Client: The target is an LprI family lysozyme inhibitor from Pseudomonadota. Its sequence is: MKRLLWLLLMASSSSMALDCNNATTTLDMNECAAQEQQVVEARLNEVYRNVMKHLEGNEDHYPEVRAKLLEGQRAWIKFREADCEAQYILHQDGTMRNLVHIGCMQSHAEQRIKSLQAFIGSD

The starting nanobody is: EVKLVESGGGLVQPGGSLRLSCAASGSIFSLRDIGWYRQTPGKQRDLVADIFSSGFLLYGDSVKGRFTISRDNTKNTVYLQMNSLKPEDTAVYYCYGETRSNKEYWGQGTQVTVSS

Co-folded model of the target and the binder:
């Protein structure tokens, strides 16, 4: 009976959080890539908001620029989704198909961040 | 195959708040995006807010900073929190969703009236 109390105390050791510096399984690599994608997506959203806020200035043409940028952002999101779905389907028989899709989504987001930042100014 | 049902509209004073709900009867995962449009008589429907499956958020120019869209995937429900309401926010608010094949779904609309 006293040894059963020791086993219950040791059952409280939690499964540790995913270690992305040492991910070695496909499952762990997919989770690490998904976490990084969430970070990049949040940055994309922040950059878009900052550009739209910059375009709230008093220039007479800024309302039309904002309207077209909103339209362009919606179209770009649809483009990225279709493009990355095509990449996923192309690799659907491979073990790395989820990483291909995640990488595609992230690459598009990084490129879009750069093009959006051009609205604020040069270089 | 998806039905969208709005609720939470009503009469509110300027500066007040309302929360709209849109319940989806089908799988929300079949939608690329779901959100809100509004329409005043004689005008086109205007984008209010849109949330994409990726988590990306878009807001119409006249409502940003005052309105917040959110999603509860476990309830297949999208919310619109409307703060600092103005008379110009008076409109019929439609829940809207679009599939990856560009099929559009619209709710019946809910009236929001902002008047002193």
């Amino acid at each position: 009976m006293k040894r059963l109390l020791w086993l219950l105390l040791m059952a409280s050791s939690s499964s540790m959080a995913l270690d992305c510096n040492n991910a070695t399984t496909t499952l762990d690599m997919n989770e690490c890539a998904a976490q990084e994608q969430q970070v990049v997506e949040a940055r994309l959203n922040e950059v878009y908001r900052n550009v739209m806020k910059h375009l709230e200035g008093n220039e007479d043409h800024y309302p039309e620029v904002r309207a077209k940028l909103l339209e362009g952002q919606r179209a770009w999101i649809k483009f990225r989704e279709a493009d990355c779905e095509a990449q996923y389907i192309l690799h659907q028989d491979g073990t790395m198909r989820n990483l291909v899709h995640i990488g595609c989504m992230q690459s598009h987001a990084e490129q879009r961040i750069k093009s959006l930042q051009a609205f604020i100014g040069s270089d | 195959e998806v039905k969208l049902v709005e609720s939470g509209g009503g009469l509110v004073q300027p500066g007040g708040s309302l929360r709209l709900s849109c319940a989806a009867s089908g799988s929300i995962f079949s939608l690329r995006d779901i959100g809100w449009y509004r329409q005043t008589p004689g005008k086109q429907r205007d984008l209010v807010a849109d949330i994409f499956s990726s988590g990306f958020l878009l807001y119409g120019d006249s409502v940003k900073g005052r309105f917040t869209i959110s999603r509860d995937n476990t309830k297949n429900t999208v919310y619109l929190q409307m703060n600092s309401l103005k008379p110009e926010d008076t409109a019929v608010y439609y829940c809207y969703g679009e599939t990856r094949s560009n099929k559009e779904y619209w709710g019946q609309g809910t009236q929001v009236t902002v008047s002193s």

Where does it sit?

Consultant: On a helical surface where target Leu44, Tyr48, Leu70 and Ile77 lie among charged Glu41, Arg74, Lys78 and Glu81. All structures and outcomes here are predictions, with no affinity measurements behind them. Numbering runs sequentially along each chain, not by an antibody scheme, and edited residues are always the binder's.

Client: What about Ser54 to Asn with Gly55 to Glu? In CDR2, Ser54 hydrogen-bonds to target Glu41, and Gly55 grazes target Asn45.

Consultant: The modelled interface holds level, so the start remains the working design. Asn54 finds no steady partner, and Glu55 still only grazes Asn45, suggesting the serine's bond is dispensable here.

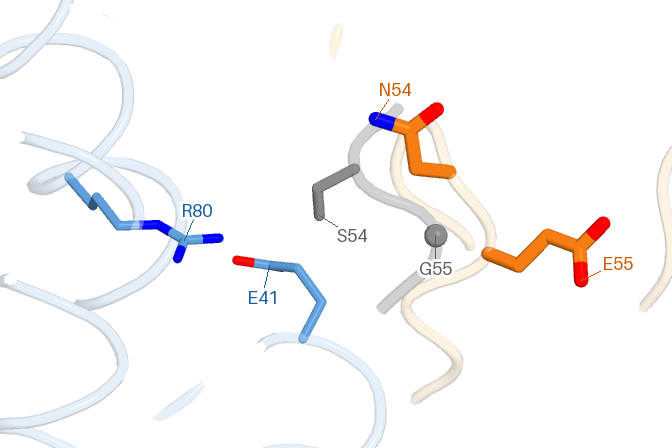
Ser54 to Asn and Gly55 to Glu near target Glu41 and Arg80, with old side chains gray, new ones orange and target residues blue. Only one of the repeated predictions is pictured each time, with dashes for its possible hydrogen bonds; only those that persist from model to model count as bonds in the text.

Client: Asp50 to Ser with Gly55 to Tyr? Asp50 forms a salt bridge with target Arg74.

Consultant: The calculation strongly disfavors this mutant and cannot place it reliably. Losing the charge pair is a plausible cause, though tyrosine's bulk may contribute.

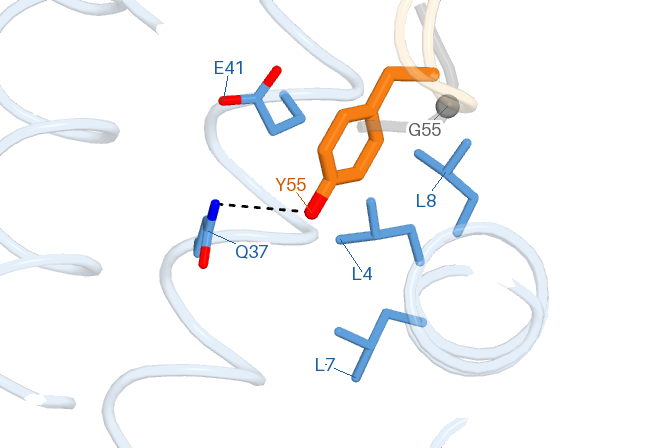
Gly55 to Tyr near target Gln37 and Glu41.

Client: Phe56 to Leu with Glu98 to Leu? Phe56 nestles against target Leu44, Asn45, Tyr48, Gln73 and Ile77; Glu98, in CDR3, pairs with target Lys78.

Consultant: Binding is predicted to weaken greatly, and no dependable pose emerges. Leucine probably replaces neither the ring's broad surface nor the acid's charge.

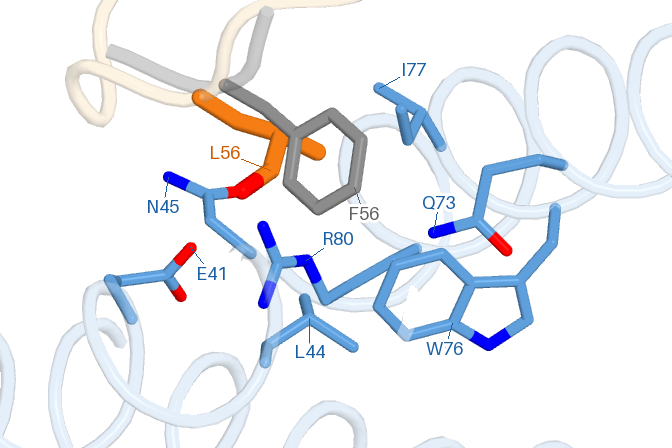
Phe56 to Leu among target Leu44, Asn45, Gln73 and Ile77.

Client: Tyr96 to Gly with Glu98 to Gln? Tyr96, also in CDR3, brushes target Arg74.

Consultant: That is expected to hurt. The placement becomes uncertain, perhaps because glutamine lacks the charge for target Lys78, or because glycine loosens the loop.

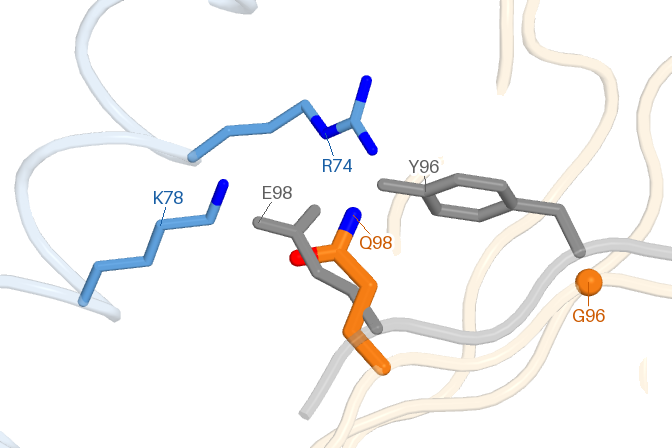
Tyr96 to Gly and Glu98 to Gln near target Arg74 and Lys78.

Client: Leu31 to Phe with Leu58 to Ile? Leu31, in CDR1, has no steady contact; Leu58, in CDR2, rests against target Tyr48, Leu70, Gln73 and Arg74.

Consultant: The modelled interface improves, and this becomes the working design. Phe31 also lacks a partner, Ile58 keeps only Leu70 and Arg74, and binder Arg32 gains a salt bridge to target Glu81 while binder Ser54 loses its hydrogen bond. These mixed changes don't clearly explain the gain.

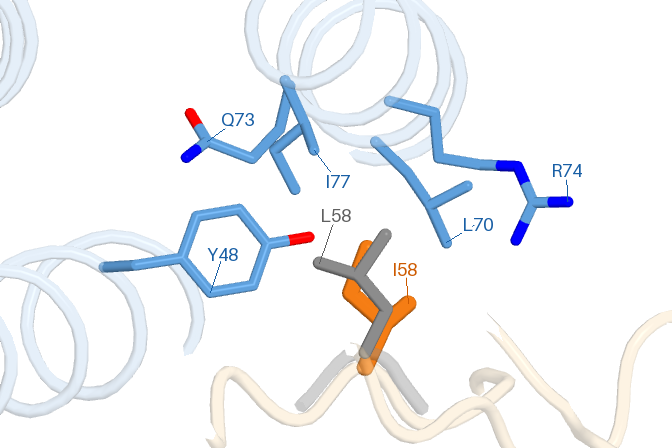
Leu58 to Ile beside target Tyr48, Leu70 and Arg74.

Client: Phe52 to Tyr with Tyr96 to Arg? Phe52, in CDR2, leans on target Ile77.

Consultant: The calculation favors the pair, and both carry forward. Tyr52 keeps that packing, binder Ser54 regains target Glu41, and binder Leu57 takes over from Gly55 in a backbone hydrogen bond to target Asn45. Better CDR2 seating may outweigh putting Arg96 near the similarly charged target Arg74.

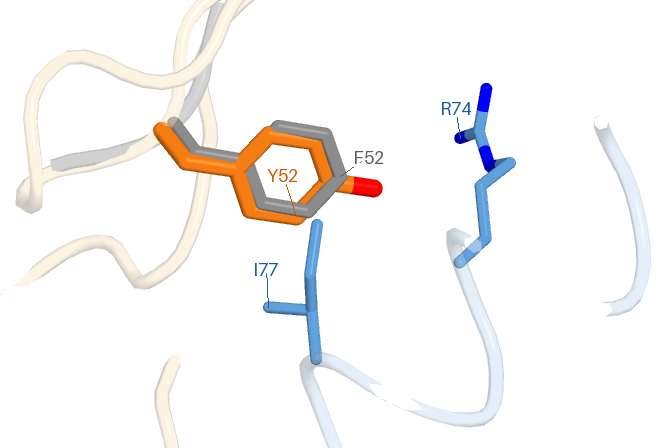
Phe52 to Tyr beside target Arg74 and Ile77.

Client: Asp50 to Gln with Arg100 to Asn? The old residues form salt bridges with target Arg74 and Glu81, respectively.

Consultant: The modelled interface deteriorates sharply. Gln50 still hydrogen-bonds to Arg74, but Asn100 in CDR3 disengages. Neutral amides seem poor substitutes for these charges.

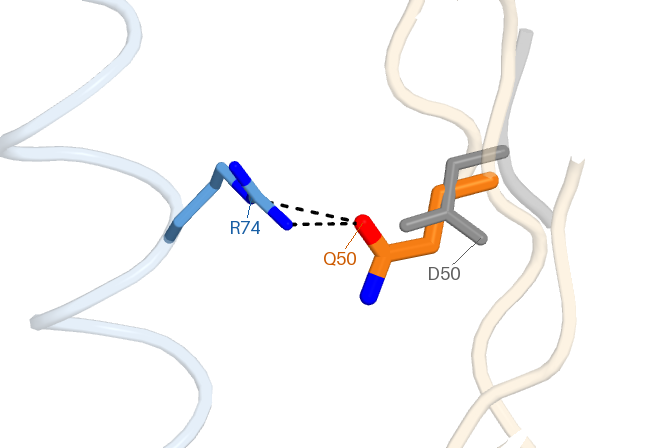
Asp50 to Gln beside target Arg74.

Client: Gly55 to Arg with Ile58 to Asp? Gly55 skims target Asn45; Ile58 lies against target Leu70 and Arg74.

Consultant: This is expected to hurt badly, leaving no trustworthy pose. A carboxylate is probably costly against greasy Leu70, although Arg55 could share the blame.

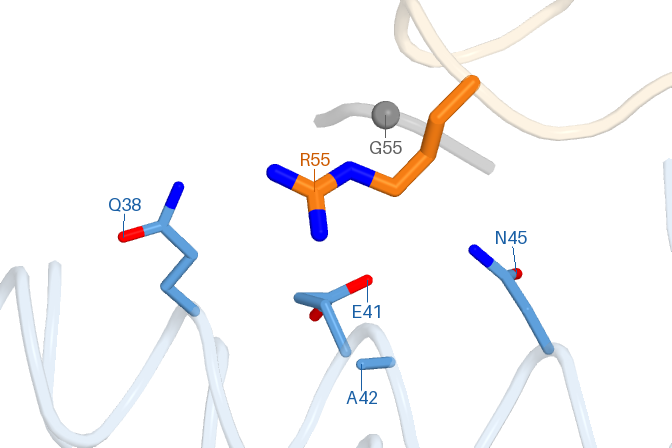
Gly55 to Arg near target Gln38, Glu41 and Asn45.

Client: Asp50 to Asn with Ser54 to Gly, changing the partners of target Arg74 and Glu41?

Consultant: Predicted binding weakens greatly, with no settled placement. Asparagine resembles aspartate in shape, which points toward charge mattering, but the serine's side chain disappears too.

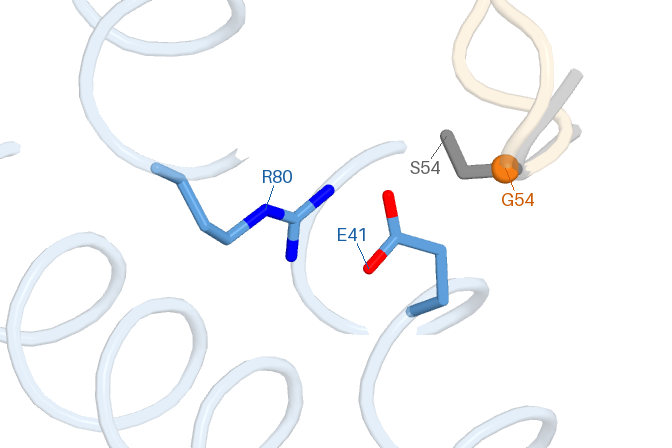
Ser54 to Gly, laid onto the earlier design's pose, near target Glu41 and Arg80.

Client: Arg32 to Asp with Ser54 to Asn? Arg32, in CDR1, pairs with target Glu81 and presses against positive target Lys78.

Consultant: The calculation heavily disfavors it. Asp32 pairs with Lys78 but sits near negative Glu81, while Asn54 keeps the bond to target Glu41. Repulsion may contribute, as may binder Phe56 losing target Tyr48 and Gln73.

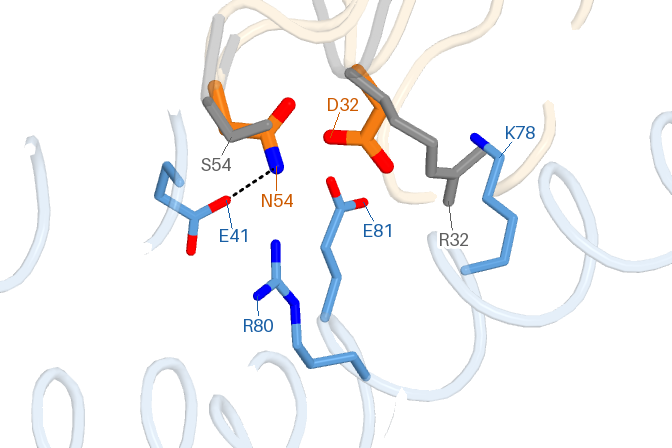
Arg32 to Asp and Ser54 to Asn with target Glu41, Lys78 and Glu81.

Client: Ser54 to Asp with Tyr59 to Ile? Ser54 bonds to target Glu41; Tyr59 lightly touches target Leu70.

Consultant: The modelled interface deteriorates. Asp54 bridges to target Arg80 but lies near Glu41, and Ile59 has no steady contact. The neighboring acids may shift CDR2, since binder Phe56 loses target Leu44 and Asn45.

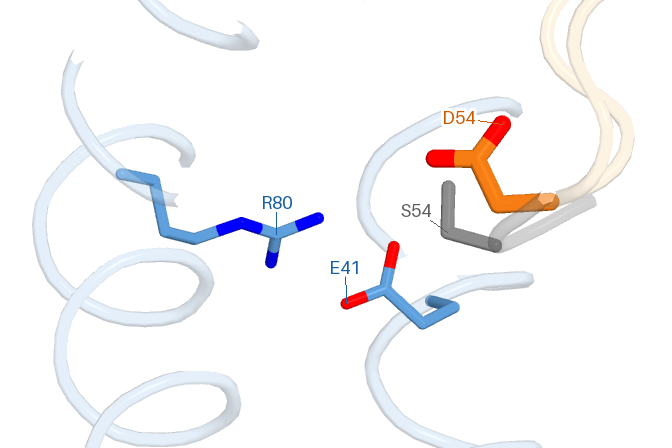
Ser54 to Asp near target Glu41 and Arg80.

Client: Ser54 to Glu with Ile58 to Arg, at the contacts with target Glu41, Leu70 and Arg74?

Consultant: Much weaker binding is predicted. The pose is unresolved, but each edit could bring like charges together.

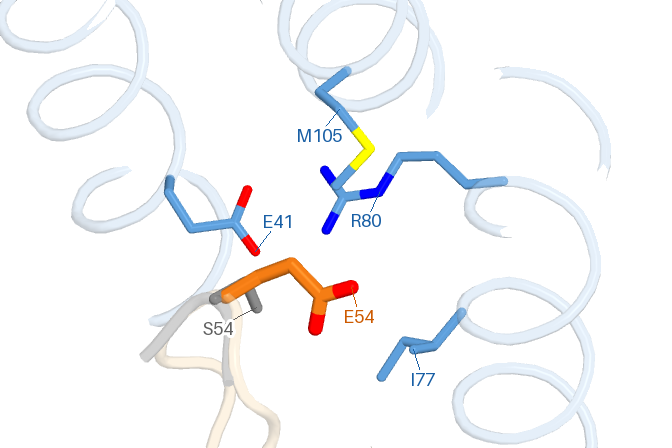
Ser54 to Glu, laid onto the earlier design's pose, near target Glu41 and Arg80.

Client: Arg32 to Gln with Thr99 to Asp? Arg32 touches target Lys78 and Glu81; Thr99, in CDR3, has no steady partner.

Consultant: These are predicted to strengthen binding, and both join the working design. Gln32 only skims those residues, Asp99 has no steady contact, and binder Asn102 gains a hydrogen bond to Lys78. Less positive charge near Lys78 may be the benefit, from either edit.

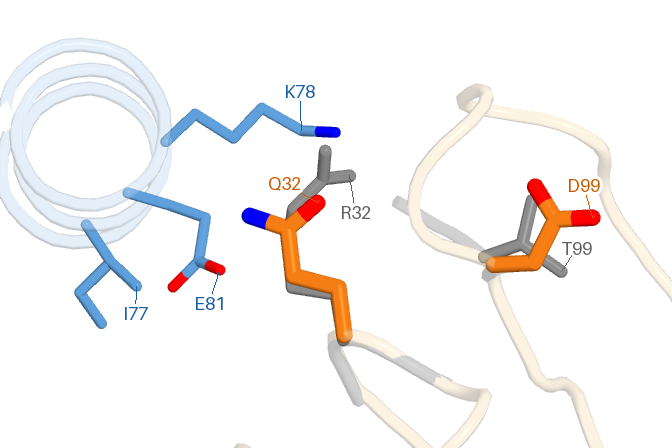
Arg32 to Gln and Thr99 to Asp with target Lys78 and Glu81.

Client: Gln32 to Leu with Asn102 to Ser, altering those same contacts?

Consultant: That is expected to hurt. Neither new residue holds a contact, and binder Arg100 loses its bridge to target Glu81. The lost polar links probably matter.

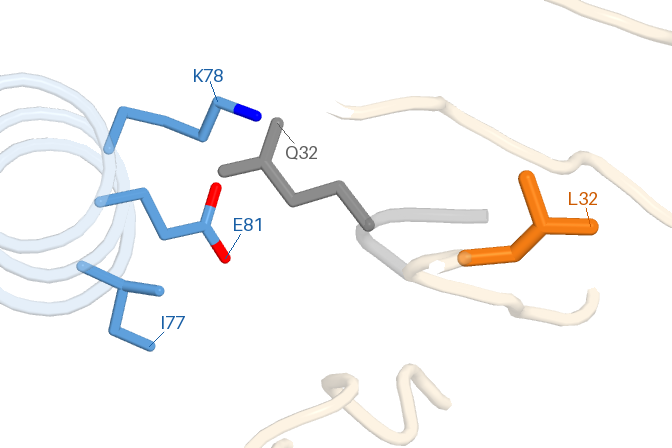
Gln32 to Leu near target Ile77, Lys78 and Glu81.

Client: Tyr52 to Ser with Glu98 to Lys? Tyr52 now hydrogen-bonds to target Arg74 besides covering target Ile77; Glu98 pairs with target Lys78.

Consultant: The modelled interface deteriorates severely. Ser52 only brushes target Ile77 and Glu81, and Lys98 finds no partner. Serine is probably too small, and lysine likely repels Lys78.

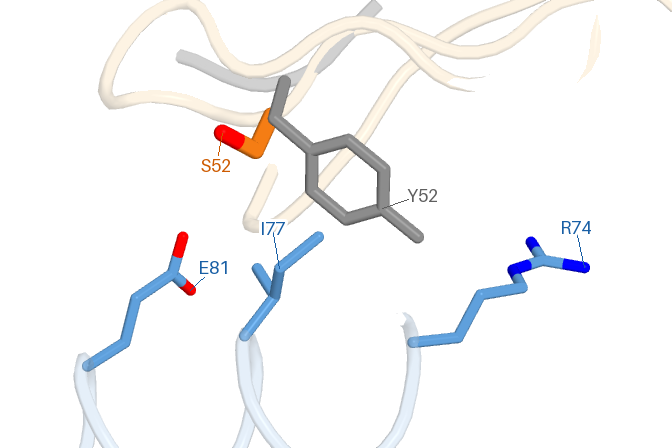
Tyr52 to Ser near target Arg74, Ile77 and Glu81.

Client: Ser54 to Tyr with Arg100 to Asn, replacing the partners of target Glu41 and Glu81?

Consultant: This mutant is strongly disfavored by the calculation. Tyr54 meets target Gln37, Glu41 and Met105, while Asn100 merely grazes target Lys2. The extra packing apparently cannot repay the lost salt bridge.

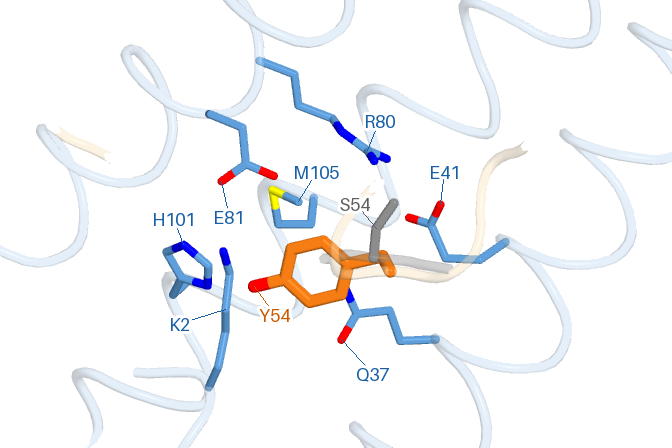
Ser54 to Tyr among target Gln37, Glu41 and Met105.

Client: Tyr52 to Pro with Tyr59 to Val? One ring contacts target Arg74 and Ile77; the other brushes target Leu70.

Consultant: Expect it to hurt greatly. No reliable pose appears; proline removes the aromatic ring and may distort CDR2.

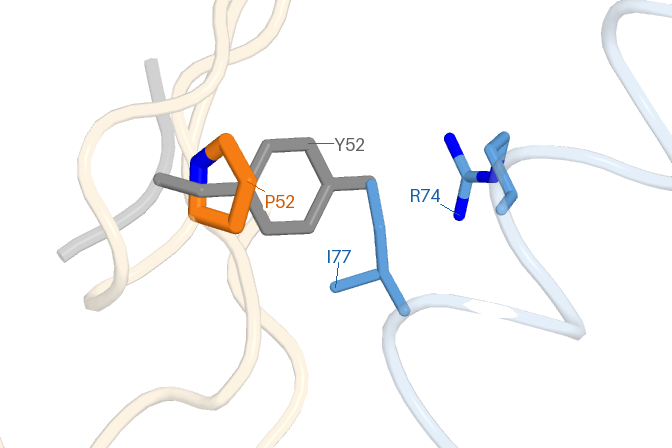
Tyr52 to Pro near target Arg74 and Ile77.

Client: Tyr52 to Leu with Phe56 to Leu? Both rings lie against target Ile77.

Consultant: Predicted binding falls steeply, and the placement is uncertain. Hydrophobicity alone seems insufficient; this patch may need flat rings.

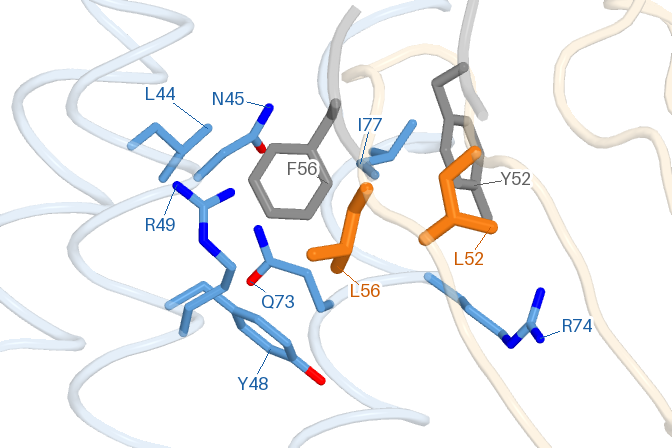
Tyr52 to Leu and Phe56 to Leu near target Tyr48, Arg74 and Ile77.

Client: Asp33 to Phe with Ile58 to Val? Asp33, in CDR1, skims target Arg74; Ile58 rests on target Leu70 and Arg74.

Consultant: The calculation disfavors it. Phe33 only grazes target Arg74 and Lys78, Val58 keeps just Leu70, and binder Asn102 loses its hydrogen bond. Valine may be too short, though its effect isn't isolated.

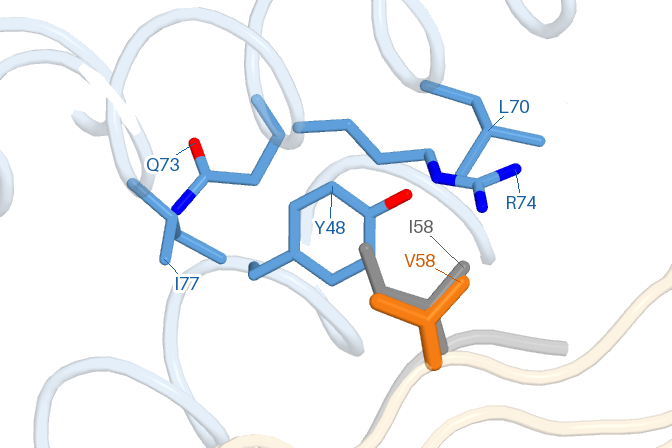
Ile58 to Val beside target Leu70 and Arg74.

Client: Which design comes out best?

Consultant: The one carrying Leu31 to Phe, Arg32 to Gln, Phe52 to Tyr, Leu58 to Ile, Tyr96 to Arg and Thr99 to Asp. Its interface is confidently modelled and greatly improved over the start. Its sequence is: EVKLVESGGGLVQPGGSLRLSCAASGSIFSFQDIGWYRQTPGKQRDLVADIYSSGFLIYGDSVKGRFTISRDNTKNTVYLQMNSLKPEDTAVYYCRGEDRSNKEYWGQGTQVTVSS

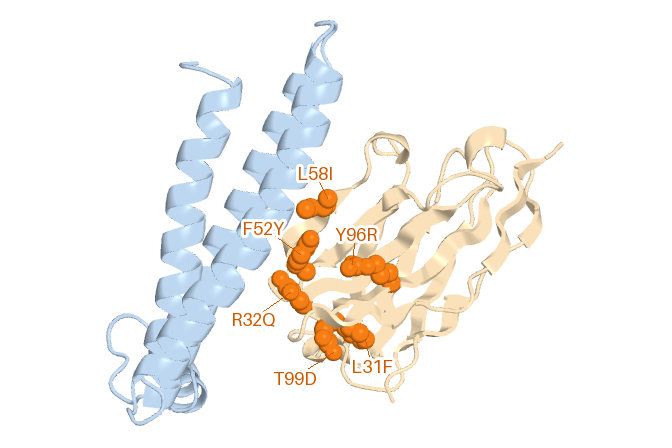
The final complex, with the target pale blue, the binder pale orange and changed side chains as orange spheres.

Client: So what does this target want?

Consultant: Every edit comes paired, so individual roles are inferences. The predictions favor a CDR2 core with aromatic Tyr52 and Phe56 over target Ile77, and hydrophobic Ile58 against target Leu70 and Arg74. Around it they favor complementary charges: binder Asp50, Glu98 and Arg100 facing target Arg74, Lys78 and Glu81, respectively. Neutral polar side chains suit binder position 54 beside target Glu41, and positions 32 and 102 beside target Lys78.

They disfavor mutants that neutralize those three salt bridges, remove the core rings, charge position 58, or put an acid at 32 or 54 next to the target's own glutamates.